# Designing an antibody Fv against a bacterial DUF433 domain-containing protein

Target sequence: MATQLQYRFLESRPGSNYRQLWIKGRHMRAEVLYRLSAGPEPRTPEEIAEDYDLPVDAVVEAIDYASRNQELLNAERSREETRMRRLGLDRPPYVPASDMPAE

Starting Fv, numbered sequentially along each chain: VH: EVQLVQSGGGLVKPGGSLRLSCAASGITFSSLPMSWVRQAPGKGLEWVSVIFAKGYTYYADSVKGRFTISRDNSKNTLYLQMNSLRAEDTAVYYCARGDGGIVSPDNFAYWGQGTLVTVSS VL: DIQMTQSPSSLSASVGDRVTITCRASQSIKNFLNWYQQKPGKAPKLLIYAASNLQSGVPSRFSGSGSETEFTLTISSLHPDDFATYYCQQSFELTHSTFGQGTKVEIK

Folding the sequences together gives this model.
């Protein structure tokens, strides 16, 4: 229910399996950018923007959105992990590391 | 109800340092960006700095390298450390933030009462 | 940097007058434009956010319009409480923000 908030670089995709917002014009959920900013080698918004050819403000917006919506994002990640495990898809046949979401 | 109560400020000589504080009370401090805005006597509003929940900070060019914004979530307090102060930094300093229901961190629905900083010989 | 230019810098008006203040951005800021009212010795007060939305508790005589680069704050019928300085602010940039120089509304 992010439609009551106005975003410059993020949009909802009602036809997807996700209620979280996506980067406009990209096949990328906001959570992906958030996870790049966390973990063992966190990246700055400036580094992420350069690597993904995004405006810095778009990266900052996505990370800020994700920071405020962790309950939703965690729920969607758990649901997807459970679905993948049940379908036997939790071991991808081959996925280059640079193409895999940072879940 | 959100309240922003400022402290710090005062008279300081050029080249000196000062730290401003802004104590927040209300529902949630740590999840929202916080900003500083200043106003020189008789002049308009000037944005100074913002800190995001993840700790990312951004500054106006006029203060970059001299001022440091920080936050202590355990005390619900925002800080502005001001070093190498100049006469042109003389202003009333406000802390500000949005109301949490608005996307933009810079639509300042809440303001502190203001703290005067005077930089003079 | 996105430059915000207000006009006029000041104006004199009587109670009951319609007052119009204009704000121009040096590049498109879509509808990410806020208006504030400030009285001497006090912190600014948010009036309008996202170009046209009235902040809670703000009288309906205030309205905002515009998008992209041209924005207008209108007070349909000026009240004694409305003599103040008004500022526009772009919030399009998340890592930097800019205020207009202000418009002082004075009693005639």
């Amino acid at each position: 229910m992010a439609t009551q908030l106005q975003y410059r670089f993020l949009e909802s995709r009602p036809g997807s399996n996700y209620r979280q917002l996506w980067i406009k014009g990209r096949h990328m959920r906001a959570e992906v950018l958030y996870r790049l900013s966390a973990g063992p080698e966190p990246r700055t918004p400036e580094e992420i923007a350069e690597d993904y050819d995004l405006p810095v403000d778009a990266v900052v917006e996505a990370i800020d959105y994700a920071s405020r919506n962790q309950e939703l994002l965690n729920a969607e990640r758990s649901r997807e992990e459970t679905r993948m495990r049940r379908l036997g898809l939790d071991r991808p046949p081959y996925v280059p590391a640079s193409d895999m979401p940072a879940e | 109800e959100v309240q922003l109560v400022q402290s710090g400020g005062g008279l300081v000589k050029p080249g000196g340092s000062l730290r401003l504080s802004c104590a927040a009370s209300g529902i949630t401090f740590s999840s929202l960006p916080m900003s500083w805005v200043r106003q020189a006597p008789g002049k308009g509003l000037e944005w100074v700095s913002v800190i995001f929940a993840k700790g990312y900070t951004y500054y106006a060019d006029s203060v970059k390298g001299r001022f440091t914004i920080s936050r202590d979530n355990s005390k619900n307090t925002l800080y502005l450390q001001m070093n190498s102060l100049r006469a042109e930094d003389t202003a009333v300093y406000y802390c500000a933030r949005g109301d949490g229901g608005i996307v933009s961190p810079d639509n300042f629905a809440y303001w502190g009462q203001g703290t005067l900083v005077t930089v003079s010989s | 940097d996105i430059q915000m230019t207000q006009s006029p810098s000041s104006l004199s008006a009587s109670v009951g007058d319609r007052v119009t203040i204009t704000c121009r951005a040096s590049q498109s800021i879509k509808n990410f434009l806020n208006w504030y009212q400030q009285k001497p010795g006090k912190a600014p007060k948010l009036l309008i956010y996202a170009a046209s939305n009235l902040q809670s508790g703000v009288p309906s005589r205030f309205s905002g319009s515009g998008s992209e680069t041209e924005f207008t704050l209108t007070i349909s019928s000026l009240h004694p409480d409305d003599f103040a300085t008004y500022y526009c602010q772009q919030s399009f940039e998340l890592t930097h923000s800019t205020f207009g120089q202000g418009t002082k509304v004075e009693i005639k």

All structures and binding outcomes here are computed predictions, not measurements.

## Design 1: heavy Ala53→Ile and light Lys30→Arg

Following heavy Ala53→Ile and light Lys30→Arg, the predicted complex is more stable than the starting one. Heavy Ala53 only grazes target Ser67, whereas the larger isoleucine packs against it. Light Arg30, like the lysine, sits near the positive target Lys24, but adds a hydrogen bond to the backbone of target Arg8. Either contact could explain the gain. Both substitutions carry forward, making this design the reference for comparison.

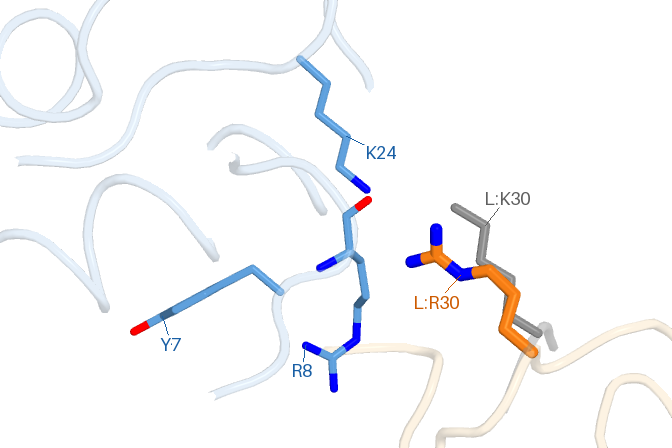
Light Lys30→Arg, with the old side chain gray, the new one orange, and target Tyr7, Arg8 and Lys24 blue. Only one of the repeated predictions is pictured each time, with dashes for its possible hydrogen bonds; some don't hold up in repeat predictions, and the text doesn't count them.

## Design 2: light Phe32→Leu and Thr95→Ser

Should the binder carry light Phe32→Leu and Thr95→Ser, its predicted affinity falls sharply. In the reference, light Phe32 rests against target Gln6 and Arg8, and light Thr95 hydrogen-bonds to target Asp57. The variant has no reliable pose. Serine keeps a hydroxyl, so the lost aromatic ring seems the likelier cause.

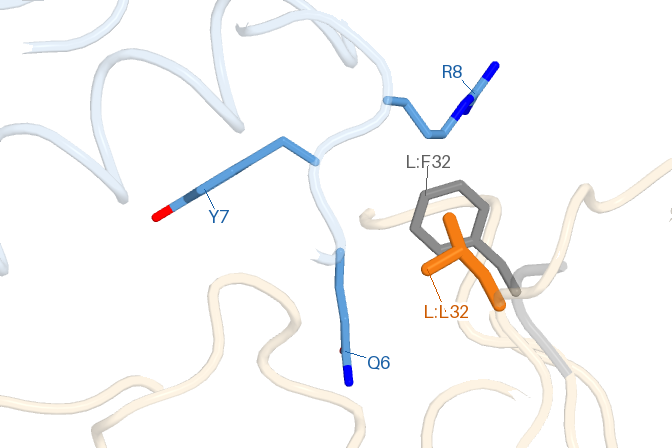
Light Phe32→Leu beside target Gln6, Tyr7 and Arg8.

## Design 3: heavy Tyr56→Phe and Pro105→Asp

Introducing heavy Tyr56→Phe and Pro105→Asp greatly lowers predicted affinity. Heavy Tyr56 normally lies against target Pro45 and Ile63, while heavy Pro105 brushes target Arg68. The pair removes a hydroxyl, frees a constrained backbone and adds a charge, but without a dependable structure the cause stays open.

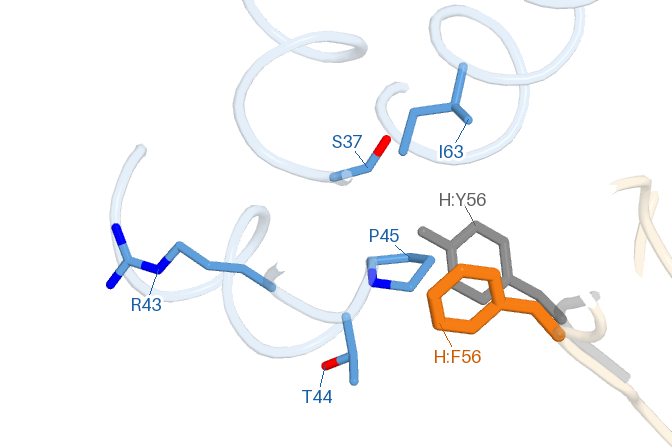
Heavy Tyr56→Phe overlaid on the reference pose, near target Pro45 and Ile63.

## Design 4: heavy Ile102→Tyr and light Phe32→Tyr

The binder is modified through heavy Ile102→Tyr and light Phe32→Tyr, and its computed affinity drops steeply. In the reference, heavy Ile102 contacts target Leu5, and light Phe32 meets target Gln6 and Arg8. The variant cannot be placed confidently. Both tyrosines add bulk and polarity, which one or both sites may not accommodate.

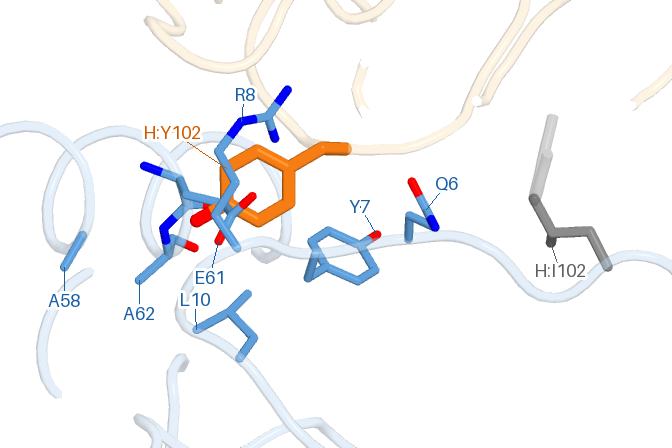
Heavy Ile102→Tyr overlaid on the reference pose, with target Gln6, Tyr7, Arg8 and Glu61.

## Design 5: heavy Val103→Arg and Pro105→Asp

The predicted outcome of heavy Val103→Arg and Pro105→Asp is a complex about as stable as the reference. Heavy position 103 trades a faint contact with target Leu5 for packing against target Gln6. Heavy Asp105 forms a salt bridge with target Arg68, which the proline hardly reaches, and heavy Ile53 now meets that arginine too.

However, the aspartate approaches the negative target Glu61 and Asp64, and light Leu94 loses its packing against target Asp57. Gains and costs plausibly cancel, and neither substitution is kept.

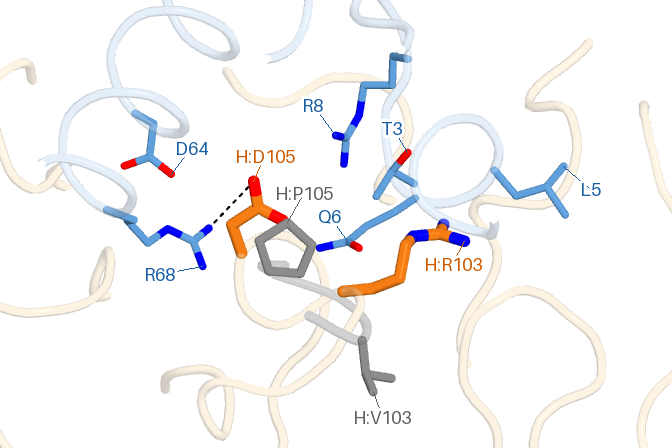
Heavy Val103→Arg and Pro105→Asp with target Leu5, Gln6, Asp64 and Arg68.

## Design 6: light Phe92→Gly and Leu94→Glu

Per the model, light Phe92→Gly with Leu94→Glu probably impairs recognition severely. In the reference, light Phe92 packs against target Arg8, and light Leu94 against target Arg8, Asp57 and Glu61. Both also make backbone hydrogen bonds. No trustworthy pose emerges, perhaps because glycine removes a packing surface while glutamate brings negative charge toward two acids.

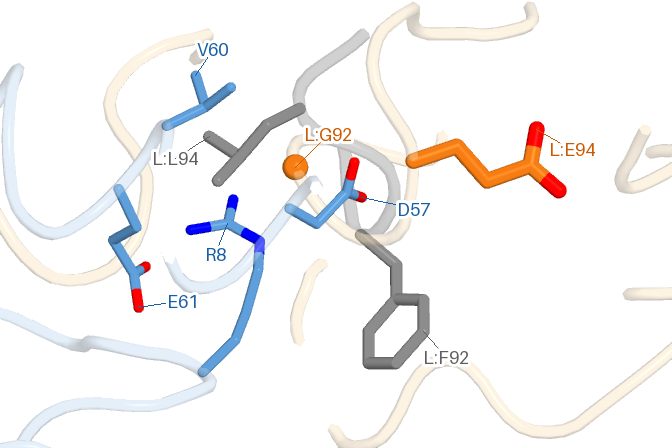
Light Phe92→Gly and Leu94→Glu overlaid on the reference pose, with target Arg8, Asp57, Val60 and Glu61.

## Design 7: heavy Ile53→Ala and Ser104→Glu

Following heavy Ile53→Ala and Ser104→Glu, the modelled complex is less stable. The alanine gives up the packing against target Ser67. The glutamate, replacing a serine with no steady contact, only skims target Gln6. Light Arg30 and Phe32 gain contacts with target Tyr7, but these apparently do not compensate.

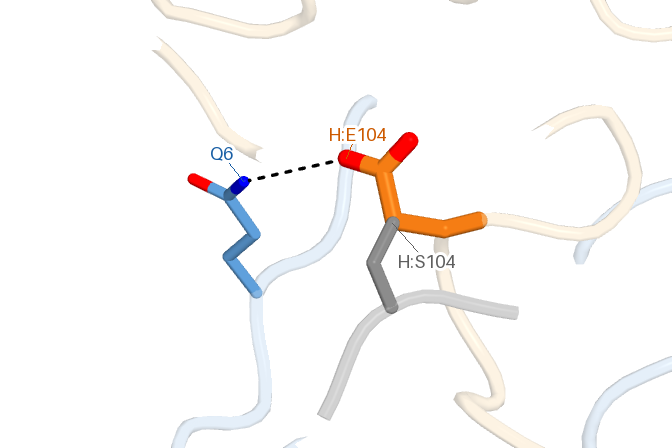
Heavy Ser104→Glu near target Gln6, with the reference binder overlaid on the new pose.

## Design 8: heavy Ile53→Ala and light Glu93→Gln

Should the binder carry heavy Ile53→Ala and light Glu93→Gln, its expected affinity holds roughly steady. Heavy position 53 retains only a faint contact with target Ser67, and light position 93 grazes target Asp57 before and after. Unless the glutamine offsets a loss, the isoleucine contributes little, which would implicate heavy Glu104 in design 7. The reference stands.

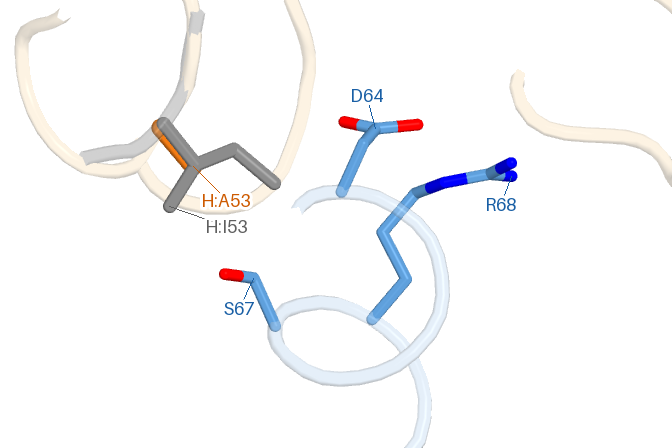
Heavy Ile53→Ala beside target Asp64, Ser67 and Arg68.

## Design 9: heavy Tyr56→His and light Arg30→Phe

Introducing heavy Tyr56→His and light Arg30→Phe sharply lowers modelled affinity, leaving the pose uncertain. Histidine offers target Pro45 and Ile63 a smaller, more polar ring, and phenylalanine cannot reproduce arginine's hydrogen bond to the target Arg8 backbone. Either could be responsible.

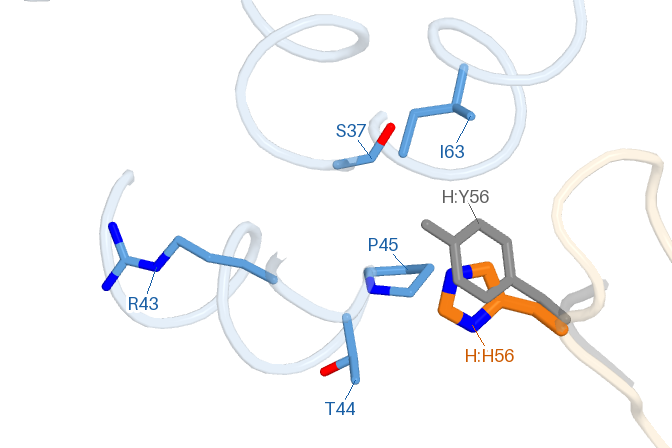
Heavy Tyr56→His overlaid on the reference pose, near target Pro45 and Ile63.

## Design 10: heavy Gly100→Ala and light Phe32→Ile

Heavy Gly100→Ala and light Phe32→Ile modify the binder, and its predicted affinity falls far below that of the reference. No convincing pose results. Heavy Gly100 lies just within reach of target Arg68, and alanine may restrict its loop. Branched isoleucine, meanwhile, lacks the flat face that light Phe32 presents to target Gln6 and Arg8.

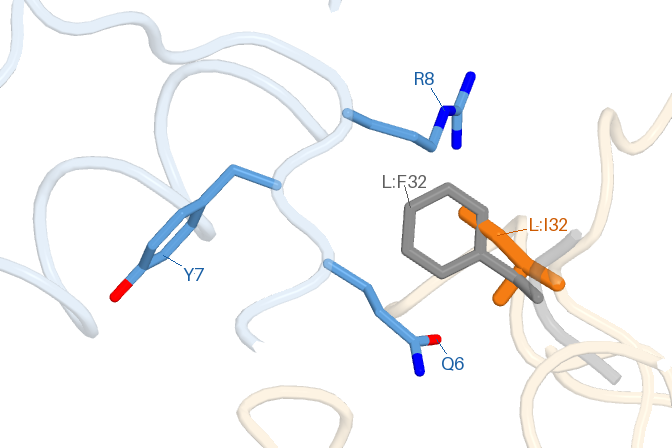
Light Phe32→Ile beside target Gln6, Tyr7 and Arg8.

## Design 11: light Tyr49→Gln and Thr95→Val

The computed outcome of light Tyr49→Gln and Thr95→Val is a strongly destabilized complex, with no reliable geometry. Light Tyr49, in the framework, merely brushes target Thr3, whereas light Thr95 hydrogen-bonds to target Asp57. Valine has threonine's shape without its hydroxyl, so losing that bond is a plausible cause.

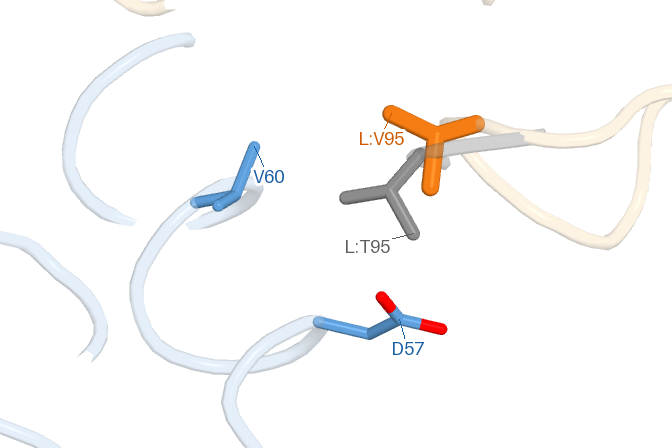
Light Thr95→Val beside target Asp57 and Val60.

## Design 12: heavy Tyr56→Arg and Asp106→Ser

Per the model, heavy Tyr56→Arg with Asp106→Ser probably weakens recognition greatly. Arginine puts a flexible, charged side chain where a ring meets the nonpolar target Pro45 and Ile63. Serine cannot maintain the salt bridge from heavy Asp106 to target Arg8. Both could hurt, though the new contacts are unresolved.

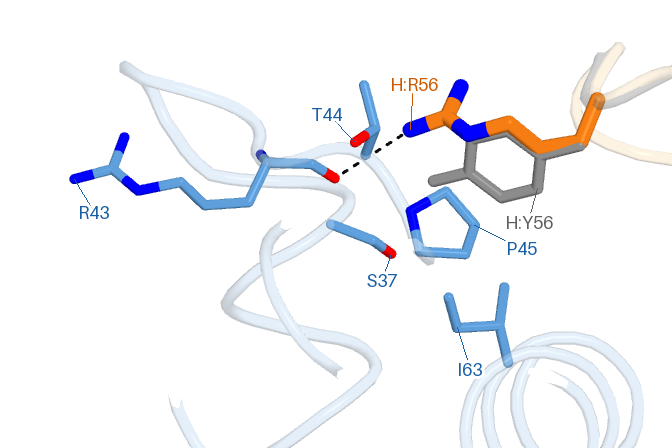
Heavy Tyr56→Arg with target Arg43, Pro45 and Ile63.

## Design 13: heavy Pro105→Phe and light Phe32→Leu

Following heavy Pro105→Phe and light Phe32→Leu, the predicted complex is far less stable and its arrangement unclear. A bulky ring replaces the proline near target Arg68, while target Gln6 and Arg8 lose their aromatic partner. Design 2 shares the leucine and the outcome, which casts suspicion on that substitution without isolating it.

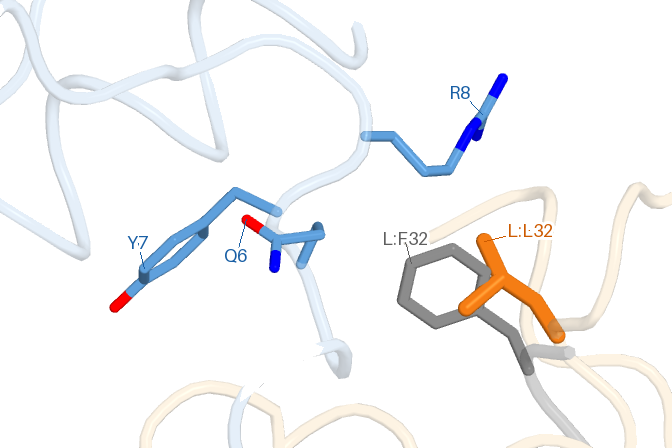
Light Phe32→Leu with target Gln6, Tyr7 and Arg8.

## Design 14: heavy Phe29→Val and Pro105→Asp

Should the binder carry heavy Phe29→Val and Pro105→Asp, its predicted affinity plunges. Contacts explain little: heavy Phe29 has no steady target partner, and the variant has no dependable pose. The phenylalanine may support its own loop. Alternatively, heavy Asp105 may be tolerated near target Glu61 and Asp64 only alongside heavy Arg103, which would also fit designs 3 and 5.

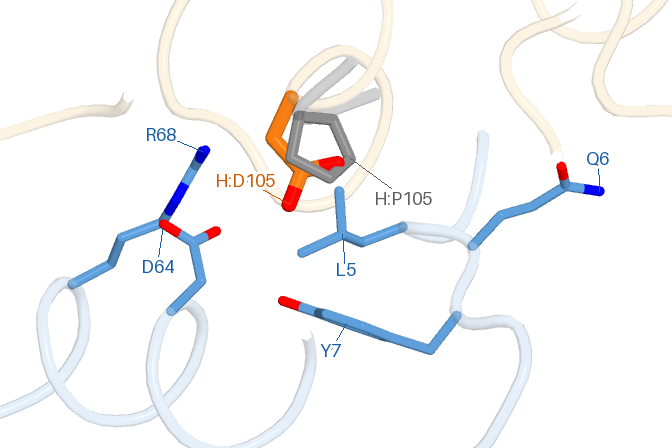
Heavy Pro105→Asp overlaid on the reference pose, with target Asp64 and Arg68.

## Design 15: heavy Phe52→Tyr and light Glu93→Gly

Introducing heavy Phe52→Tyr and light Glu93→Gly raises predicted affinity. The tyrosine preserves packing against target Val60 and Asp64, and the glycine still only grazes target Asp57. Elsewhere, light Phe32 gains packing against target Tyr7. Removing a negative charge near target Asp57, or loosening the loop, may help, but neither substitution can be credited alone. Both carry forward.

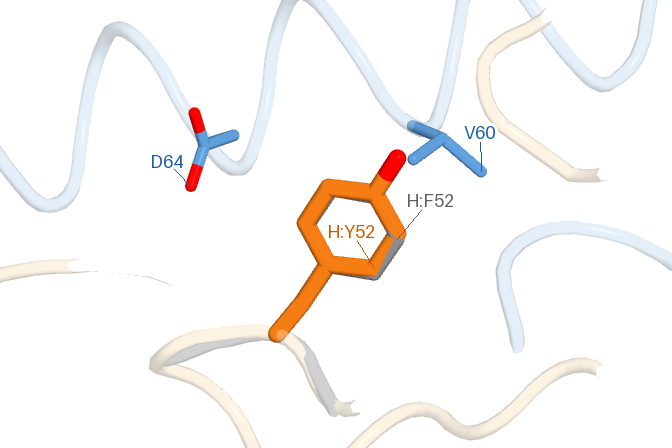
Heavy Phe52→Tyr beside target Val60 and Asp64.

## What the predictions favor

Design 15 is the best overall, combining heavy Phe52→Tyr and Ala53→Ile with light Lys30→Arg and Glu93→Gly. It is predicted to bind far better than the starting Fv, with moderate confidence in its interface.

Final sequence: VH: EVQLVQSGGGLVKPGGSLRLSCAASGITFSSLPMSWVRQAPGKGLEWVSVIYIKGYTYYADSVKGRFTISRDNSKNTLYLQMNSLRAEDTAVYYCARGDGGIVSPDNFAYWGQGTLVTVSS VL: DIQMTQSPSSLSASVGDRVTITCRASQSIRNFLNWYQQKPGKAPKLLIYAASNLQSGVPSRFSGSGSETEFTLTISSLHPDDFATYYCQQSFGLTHSTFGQGTKVEIK

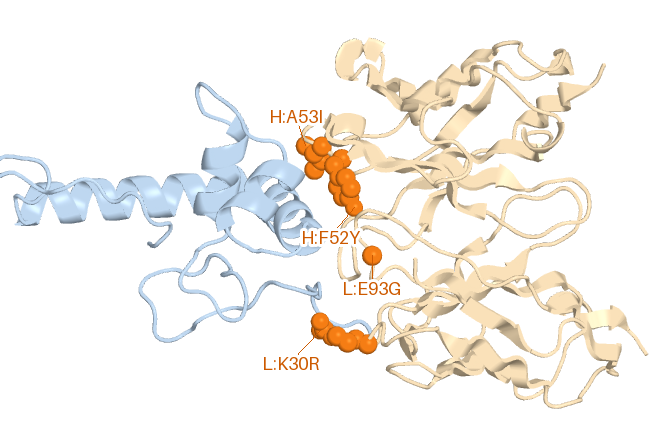
The final complex, with the target pale blue, the binder pale orange and the substituted side chains as orange spheres.

The predictions favor surrounding target Arg8 with aromatic rings at light Phe32 and Phe92, a salt bridge from heavy Asp106, and hydrogen bonds from heavy Ser104, light Arg30 and the backbones of light Ser91 and Phe92. Near the acidic target Asp57 and Glu61, they favor uncharged residues: nonpolar light Leu94 and the hydroxyl of light Thr95.

Heavy-chain aromatics cover the neighboring surface. Heavy Tyr52 meets target Val60 and Asp64, heavy Tyr56 meets target Pro45 and Ile63, and heavy Tyr58 hydrogen-bonds to target Glu46. Heavy Ile53 and Lys54 extend the packing.

Because substitutions come in pairs, what to avoid remains an inference. Every design replacing light Phe32, light Thr95 or heavy Tyr56 fares far worse, even with a similar side chain. The predictions therefore favor preserving those three, and avoiding new acids at light position 94 and heavy positions 104 and 105.